An arginine on a helix of the GST C-terminal domain of human prostaglandin E synthase 2 marks this binding site, offering a charged tip for hydrogen bonds and a long stem to lean on. Around it lie a largely hydrophobic patch and a loop of mixed charge.

The target sequence is: YIVREGKFGAVEGAVAKYMGAAAMYLISKRLKSRHRLQDNVREDLYEAADKWVAAVGKDRPFMGGQKPNLADLAVYGVLRVMEGLDAFDDLMQHTHIQPWYLRVERAITEASPAH

The starting binder is an antibody Fv: VH: EVQLVESGGGLVQPGGSLRLSCAASGFTFSDYYMNWVRQAPGKGLEWVGEIRTKIRSYTTHYAESVKGRFTISRDDSKNSLYLQMNSLKTEDTAVYYCARLPDYEVDPKDEDYYIDPWGQGTTVTVSS VL: DIVMTQTPLSLSVTPGQPASISCKSSQSLRSGVGISFLNWVLQKPGQSPQRLIYEASKRASGVPDRFSGSGSGTDFTLKISRVEAEDVGVYYCMQSRLRPTFGQGTKLEIK

A model of the two together, with the target as the first chain:
Amino acid sequence: YIVREGKFGAVEGAVAKYMGAAAMYLISKRLKSRHRLQDNVREDLYEAADKWVAAVGKDRPFMGGQKPNLADLAVYGVLRVMEGLDAFDDLMQHTHIQPWYLRVERAITEASPAH
Amino acid sequence: EVQLVESGGGLVQPGGSLRLSCAASGFTFSDYYMNWVRQAPGKGLEWVGEIRTKIRSYTTHYAESVKGRFTISRDDSKNSLYLQMNSLKTEDTAVYYCARLPDYEVDPKDEDYYIDPWGQGTTVTVSS
Amino acid sequence: DIVMTQTPLSLSVTPGQPASISCKSSQSLRSGVGISFLNWVLQKPGQSPQRLIYEASKRASGVPDRFSGSGSGTDFTLKISRVEAEDVGVYYCMQSRLRPTFGQGTKLEIK
């Protein structure tokens, strides 16, 4: 079961939607360089990622509390598509999102240990 | 100055119980998962179990060989980790280490990311 | 559980010569961010274990540059370019992708 959306506020939803749009833009351009003309989109993604981390807060591992909720899985899924792009590596270097990202990845992996 | 110091080891008969303690200093103990690792005489390292942080509800996990017999706990106000060992067997004879193992949930920008302290170990002997 | 297999289990090396230890995992240790959660730990005689390598290839603080780690996914190697007397001990690979598991250990001795 997904954790109830009672912890999924309007601010968290807006950050997730904005982050998704920025990530899809960078994926659609297939960016491989940190210094391309899309720097303002990358910086917008960094800001959104750190807002996401701040919205999750330090008192819980996920937006959904002890387990990922729909917002966690949506943000994770969008960022997962960016794996292998320079923009993804830069996101992990320039923001504080990596620990949350790896927490979600591990939660998914532990739910499916056979593979 | 990061330190982990185990205590409470000793000689105990099969079926007995023993409680190990680990005192931590030099880092923010409450922020990190903590682990017990043991080493039987002449053998390699074996992970015994972990206890997570308050934000993870202090969830514990155990190696199959000790599950149901051992209980890990912590007291963050005392910077202390504990291992309660019940129904001890001769194969539990080992040096027991308190350790902070690598944890990807620590922010790589945190200077503590690069520190994985181990204690000196405390010896548990289970013998008739 | 992820099984870690080391080879060789024992290694005898003349001082100044290279040494190489292999570690193979039963599952990929590579994360989506490109990090392989493979660690190398040294236990010197009479001492507690200490970490040498984290993330497959990064040296821990204070570890000499004659130690290097390589590999990703399931196949990993620790190399010592020139073995010194203080390098004796037992080397373990250990994965931290999931619940920690250790290789069997490789005992390094000086000839």
């Amino acid at each position: 079961y997904i954790v109830r959306e009672g912890k999924f506020g309007a601010v968290e939803g807006a950050v997730a939607k904005y982050m998704g749009a920025a990530a899809m833009y960078l994926i659609s351009k297939r960016l491989k360089s940190r210094h391309r003309l899309q720097d303002n989109v990358r910086e917008d993604l960094y800001e959104a990622a750190d807002k996401w981390v701040a919205a999750v807060g330090k008192d819980r591992p996920f937006m959904g509390g002890q387990k990922p909720n729909l917002a966690d899985l949506a943000v994770y899924g969008v960022l997962r598509v960016m794996e292998g792009l320079d923009a993804f590596d830069d996101l992990m270097q320039h923001t504080h999102i990596q620990p949350w990202y790896l927490r979600v990845e591990r939660a998914i992996t532990e739910a499916s240990p056979a593979h | 100055e990061v330190q982990l110091v185990e205590s409470g080891g000793g000689l105990v008969q099969p079926g007995g119980s023993l409680r190990l303690s680990c005192a931590a200093s030099g880092f923010t103990f409450s922020d990190y998962y903590m682990n017990w690792v043991r080493q039987a005489p002449g053998k390699g390292l074996e992970w015994v179990g972990e206890i997570r942080t308050k934000i993870r509800s202090y969830t514990t996990h155990y190696a199959e060989s000790v599950k149901g017999r051992f209980t890990i706990s912590r007291d963050d106000s005392k910077n202390s980790l504990y291992l309660q060992m019940n129904s001890l067997k001769t194969e539990d004879t080992a040096v027991y280490y308190c350790a902070r193992l690598p944890d990807y949930e620590v922010d790589p920008k945190d200077e503590d990311y690069y520190i994985d302290p181990w204690g000196q170990g405390t010896t548990v002997t289970v013998s008739s | 559980d992820i099984v870690m297999t080391q080879t060789p289990l024992s290694l005898s090396v003349t001082p100044g010569q290279p040494a190489s230890i292999s570690c193979k995992s039963s599952q990929s240790l590579r994360s989506g961010v490109g990090i392989s959660f493979l660690n190398w730990v040294l236990q010197k005689p009479g001492q507690s274990p200490q970490r040498l390598i984290y993330e497959a290839s990064k040296r821990a603080s204070g570890v000499p540059d004659r130690f290097s780690g390589s590999g990703s996914g399931t196949d990993f190697t620790l190399k010592i370019s020139r073995v010194e007397a203080e390098d004796v001990g037992v080397y373990y690979c250990m994965q931290s992708r999931l619940r920690p598991t250790f290789g069997q250990g490789t005992k390094l001795e000086i000839k």

Numbering runs sequentially along each chain, without an antibody scheme. Binder residues carry the label VH or VL, and unlabelled residues belong to the target. All structures are models, and every effect on binding is predicted from them rather than measured.

At the outset, VL Val33 sits against the patch formed by Phe88, Met92, Gln98, Tyr101 and Leu102. VH Ile55 meets the charged loop at Asp59 and Arg60, while VH Tyr104 lies against Leu102 and the landmark arginine, Arg106.

Round 1 makes the mutation VH V106P in CDR-H3, and predicted binding strength seems higher than for the starting design. The valine only grazes Pro99, whereas the proline rests on Leu102, a contact that VH Tyr104 gives up, and forms a backbone hydrogen bond to Gln98. The exchange may let the loop settle more comfortably against the helix. This variant becomes the incumbent, the best design so far and the base for further mutation.

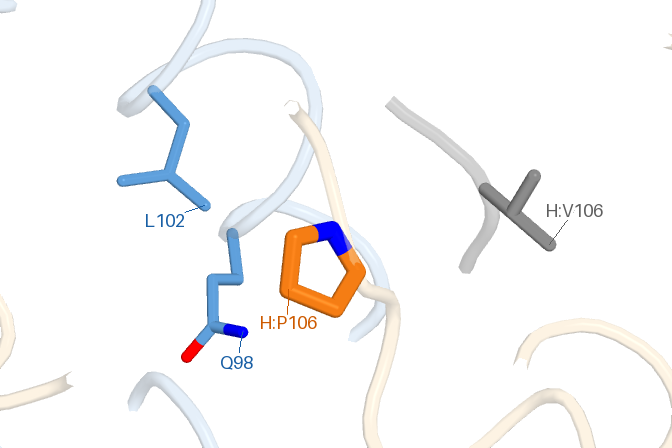
VH V106P is shown with Gln98 and Leu102, the old binder laid onto the new pose, with the old side chain gray, the new one orange and target residues blue. Dashes in these pictures mark polar contacts in a single prediction; a bond that most other predictions lack is treated as absent in the text.

Round 2 introduces VL G32N in CDR-L1 with VL R97N and R99W in CDR-L3, and the modelled complex is about as tight as before. VL Asn32 keeps the glycine's backbone hydrogen bond to Glu105 and adds side-chain bonding and packing there. VL Asn97 hydrogen-bonds to Arg106, which both replaced arginines only brushed, while VL Trp99 finds no steady partner. Contacts also shift in CDR-H2, where VH Ile55 loses its bond to Gln66, so gains and losses may cancel. The incumbent stays.

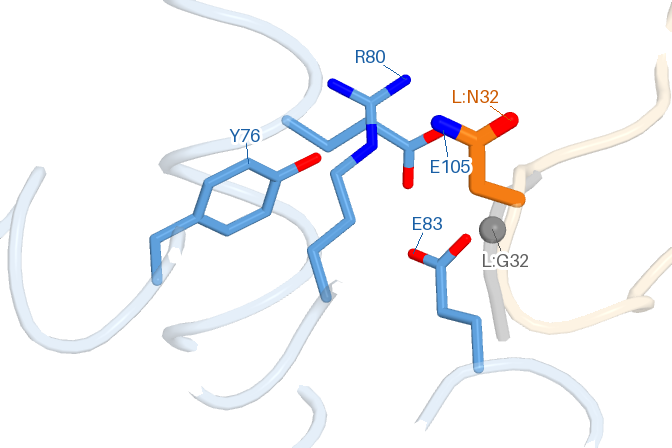
VL G32N is shown with Tyr76, Arg80, Glu83 and Glu105.

Round 3 combines VH Y104Q and K109Y in CDR-H3 with VL V33W in CDR-L1, and computed binding is far lower. In the incumbent, VH Tyr104 leans on Arg106, VH Lys109 lies along His94, Thr95 and His96, and VL Val33 occupies the hydrophobic patch. The variant cannot be placed reliably, so its contacts are unknown. Tryptophan may be too large for the valine's place, but any of the mutations could be responsible, and none is kept.

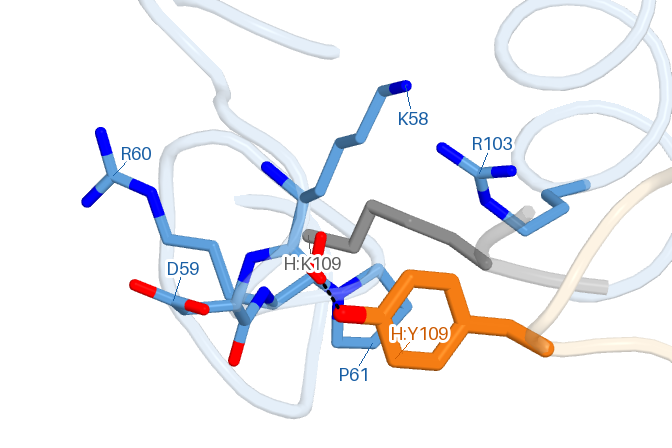
VH K109Y is shown with Lys58, Asp59, Arg60, Pro61 and Arg103, the old binder laid onto the new pose.

In round 4, VH P106G is predicted to be roughly neutral for binding. Glycine gives up the proline's hold on Gln98 and Leu102 and merely skims Pro99, while CDR-H2 gains packing against Lys58, Pro61 and Arg103. Since glycine does about as well, the earlier gain may owe more to removing the branched valine than to the proline's own contacts. Proline remains.

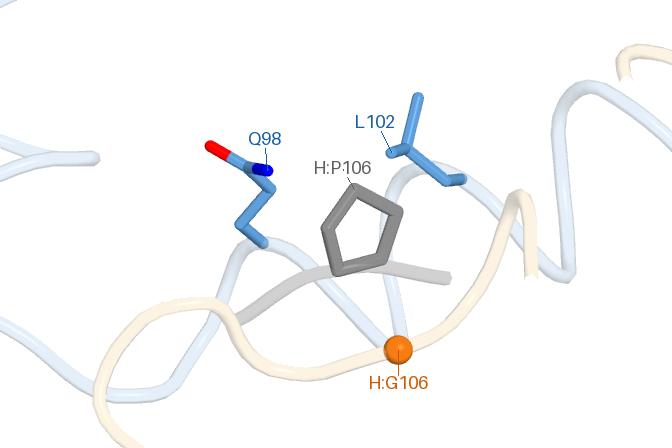
VH P106G is shown with Gln98 and Leu102.

Round 5 pairs VH I55T in CDR-H2 with VH P106V, a change that probably decreases predicted affinity. Threonine preserves the isoleucine's contacts with Asp59, Arg60 and Gln66 and adds a hydrogen bond to the Lys58 backbone. Valine, however, lets go of Gln98 and Leu102. A cost from valine would agree with round 1, although the threonine's effect cannot be separated. The incumbent stands.

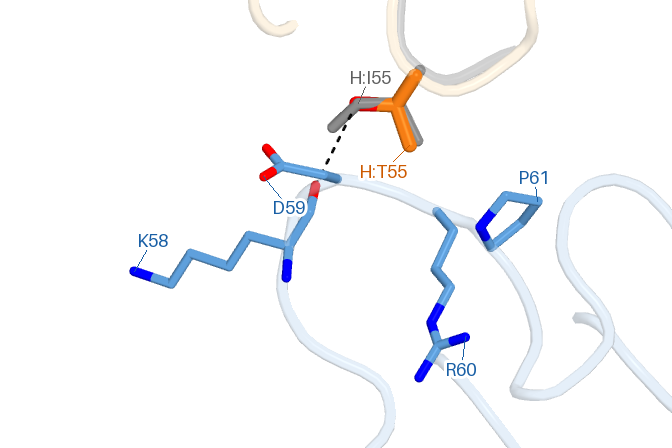
VH I55T is shown with Lys58, Asp59, Arg60 and Pro61.

Round 6 brings VH R52Y in CDR-H2 together with VL V33H and I35H in CDR-L1, and modelled binding strength seems far lower than for the incumbent. Beforehand, VH Arg52 sits near the like charge of Arg106, VL Ile35 just reaches Gln98, and VL Val33 lies in the hydrophobic patch. No dependable arrangement emerges afterward. Polar histidine may suit that patch poorly, though here too the valine is not changed alone. The mutations are dropped.

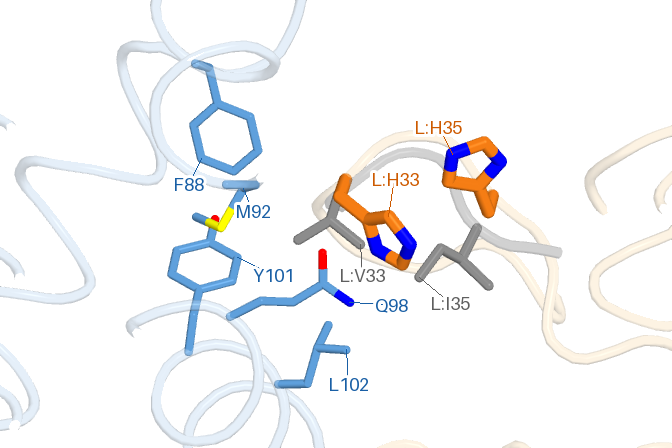
VL V33H and I35H are shown with Phe88, Met92, Gln98, Tyr101 and Leu102.

When round 7 introduces VH D107E and P108L in CDR-H3 with VL L98D in CDR-L3, the predicted complex is much weaker. In the incumbent, VH Asp107 hydrogen-bonds to His96 and rests on Pro99, VH Pro108 meets Gln93 and Gln98, and VL Leu98 is peripheral. A longer acid and the loss of a rigid proline could disturb the loop's fit, but the new pose is too uncertain to say. Nothing is carried forward.

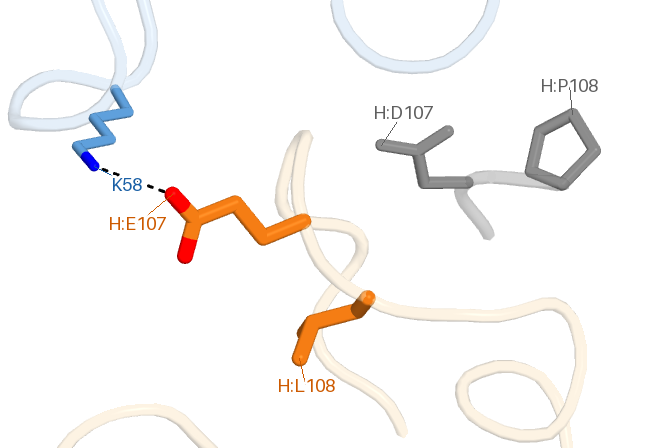
VH D107E and P108L are shown with Lys58, the old binder laid onto the new pose.

For VL R97W and L98S, made in CDR-L3 in round 8, computed binding is higher. Where VL Arg97 hardly reached Arg106 and Thr109, tryptophan lies against Leu102, Glu105 and Arg106, and its backbone hydrogen-bonds to Arg106. The serine, like the leucine before it, makes little contact. An uncharged ring plausibly suits the stem of Arg106 better than another arginine does, though the serine may contribute. Both mutations enter the incumbent.

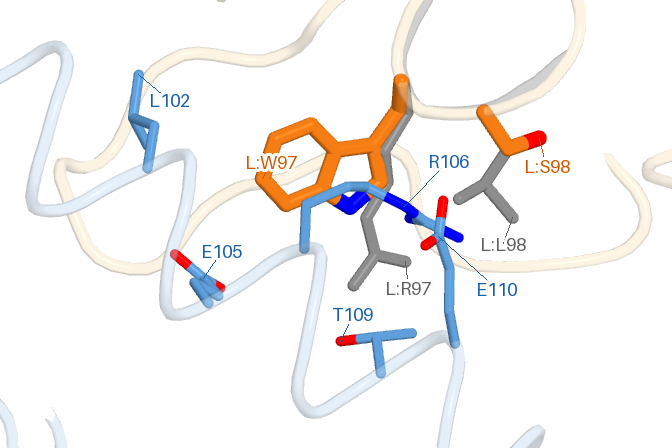
VL R97W and L98S are shown with Leu102, Glu105, Arg106, Thr109 and Glu110.

In round 9, VH I55M with VH D107N sharply decreases expected affinity. The isoleucine had lain along Asp59, Arg60 and Pro61, and the aspartate had engaged His96 and Pro99; their replacements cannot be located with confidence. Asparagine keeps the aspartate's size but removes its charge, which might matter beside His96. The flexible methionine could equally be at fault. The incumbent is unchanged.

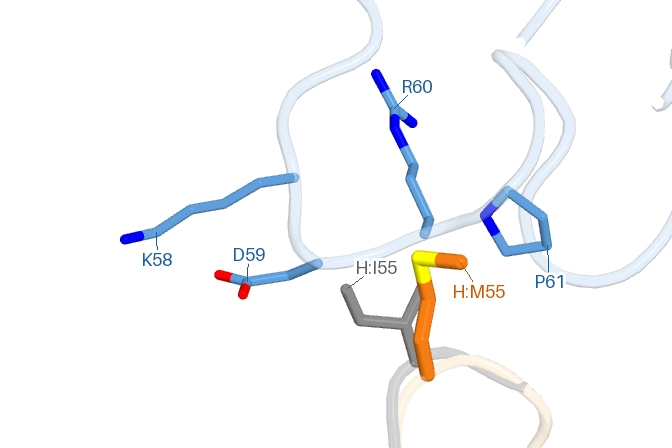
VH I55M is shown with Lys58, Asp59, Arg60 and Pro61.

Round 10 joins VH I55W to VL S96N in CDR-L3, and predicted binding strength seems lower than for the incumbent. Tryptophan retains the isoleucine's contacts and extends to Arg103, while asparagine brushes Arg106 where serine had no steady contact. Meanwhile VH Arg56 leaves Arg103 and VH Tyr104 leaves Leu102. These mixed shifts do not clearly explain the decline or assign it to either mutation. The pair is set aside.

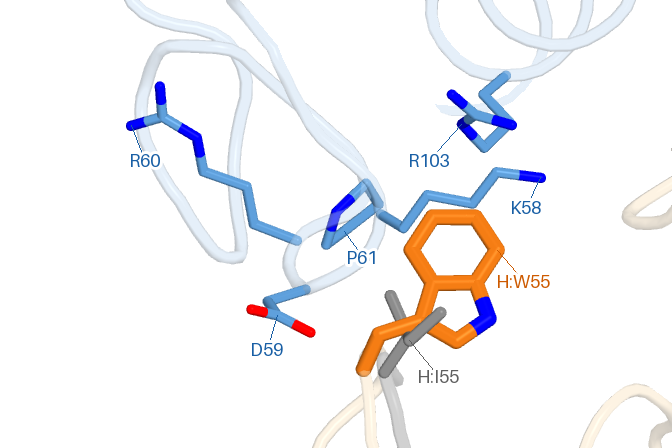
VH I55W is shown with Lys58, Asp59, Arg60, Pro61 and Arg103.

When round 11 introduces VH E105D alone in CDR-H3, the modelled complex is far weaker. The glutamate lies against Arg103 and forms a salt bridge with it, whereas the aspartate variant has no trustworthy placement. The charge is the same and the side chain is shorter by just a methylene, which suggests that reach is critical here. Glutamate is retained.

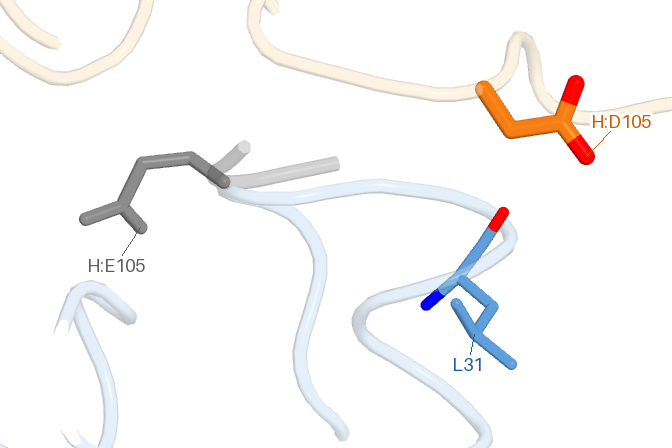
VH E105D is shown with Leu31, the old binder laid onto the new pose.

Round 12 makes VH R52F and I55W in CDR-H2 with VH E111D in CDR-H3, and computed binding is higher. Tryptophan again spans Asp59, Arg60, Pro61 and Arg103 and keeps the backbone bond to Gln66, while VH Arg56 no longer sits by the like charge of Arg103. Phenylalanine loses the arginine's faint contact with Glu110, and neither acid at VH 111 engages the target. Because the same tryptophan appears in round 10, its companions seem to matter, perhaps through less positive charge facing an arginine-rich surface. This variant becomes the incumbent.

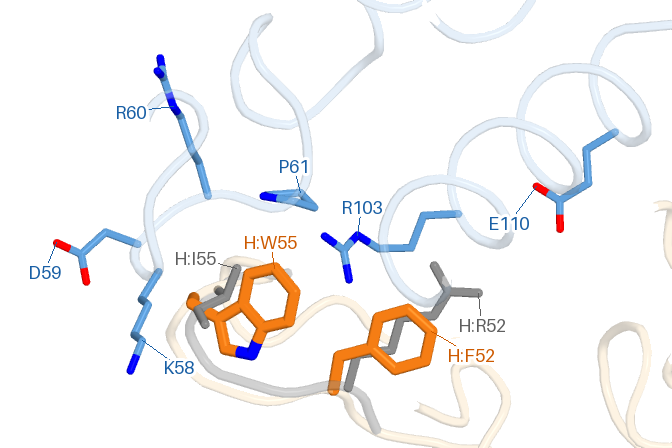
VH I55W and R52F are shown with Lys58, Asp59, Arg60, Pro61, Arg103 and Glu110.

In round 13, the reversions VH W55I, VH P106V and VL W97R are together predicted to be strongly detrimental to binding. Isoleucine covers less of the charged loop and misses Arg103, and valine releases Gln98 and Leu102. VL Arg97 trades the tryptophan's packing and backbone bond for a salt bridge with Glu105. Neither this bridge nor a new one between VH Glu50 and Arg106 appears to repay the losses. The incumbent holds.

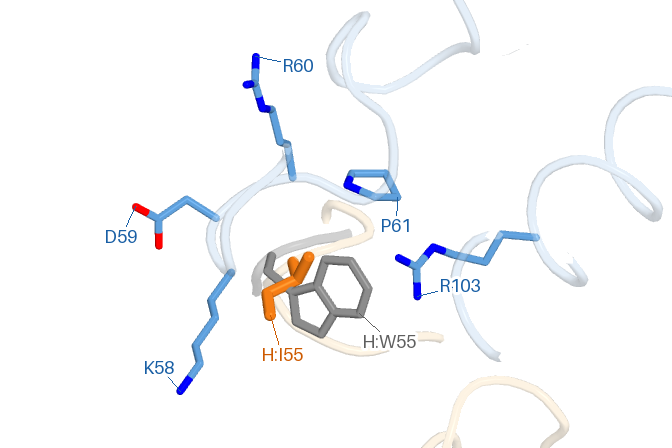
VH W55I is shown with Lys58, Asp59, Arg60, Pro61 and Arg103.

In round 14, VH P106V on its own slightly decreases predicted affinity. The proline's contacts with Gln98 and Leu102 disappear, valine makes no lasting ones, and neighbouring VH Glu105 loses its salt bridge to Arg103. The small cost suggests that the large drop in round 13 also involves losing one or both tryptophans. Proline stays.

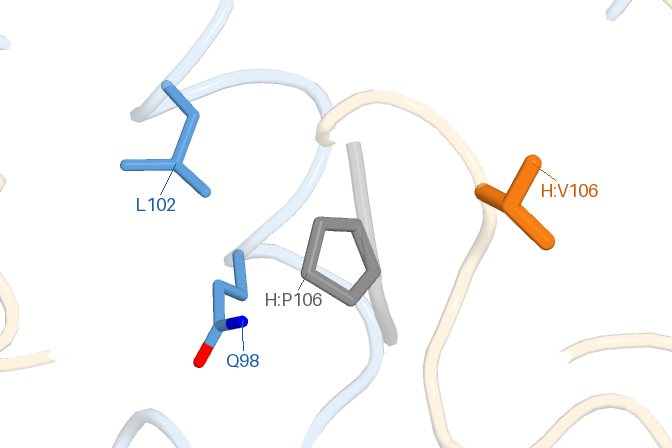
VH P106V is shown with Gln98 and Leu102.

The best design overall is that of round 12, carrying VH R52F, I55W, V106P and E111D with VL R97W and L98S. It is predicted to bind far better than the starting Fv, with moderate confidence in the modelled interface.

Its sequence is: VH: EVQLVESGGGLVQPGGSLRLSCAASGFTFSDYYMNWVRQAPGKGLEWVGEIFTKWRSYTTHYAESVKGRFTISRDDSKNSLYLQMNSLKTEDTAVYYCARLPDYEPDPKDDDYYIDPWGQGTTVTVSS VL: DIVMTQTPLSLSVTPGQPASISCKSSQSLRSGVGISFLNWVLQKPGQSPQRLIYEASKRASGVPDRFSGSGSGTDFTLKISRVEAEDVGVYYCMQSWSRPTFGQGTKLEIK

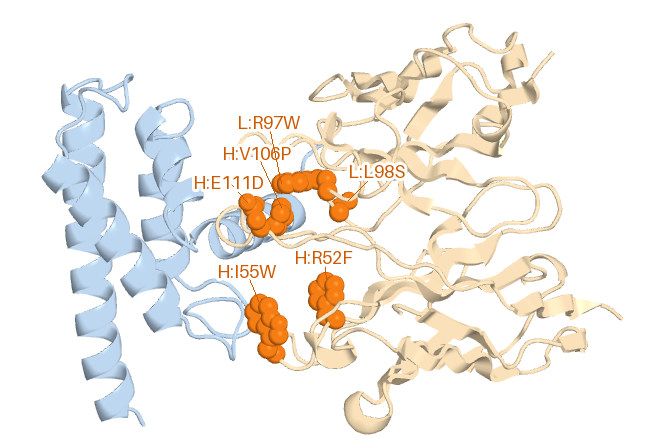
The whole final complex is shown with the target pale blue, the binder pale orange and side chains that differ from the start as orange spheres.

The predictions favor a binder that lays broad aromatic side chains against the target's arginines: VL Trp97 and VH Tyr104 at Arg106, and VH Trp55 across Arg60 and Arg103, although each tryptophan gains only alongside other mutations. In CDR-H3 they favor a glutamate at VH 105 long enough to reach Arg103, and proline or glycine over valine at VH 106. On the less direct evidence of combined mutations, they also favor keeping VH Asp107, VH Pro108 and VH Lys109 along the stretch from Gln93 to Pro99, and a small hydrophobic residue at VL 33. The things to avoid are a shortened acid at VH 105, probably bulk or polarity in the hydrophobic patch, and giving up close packing for extra salt bridges.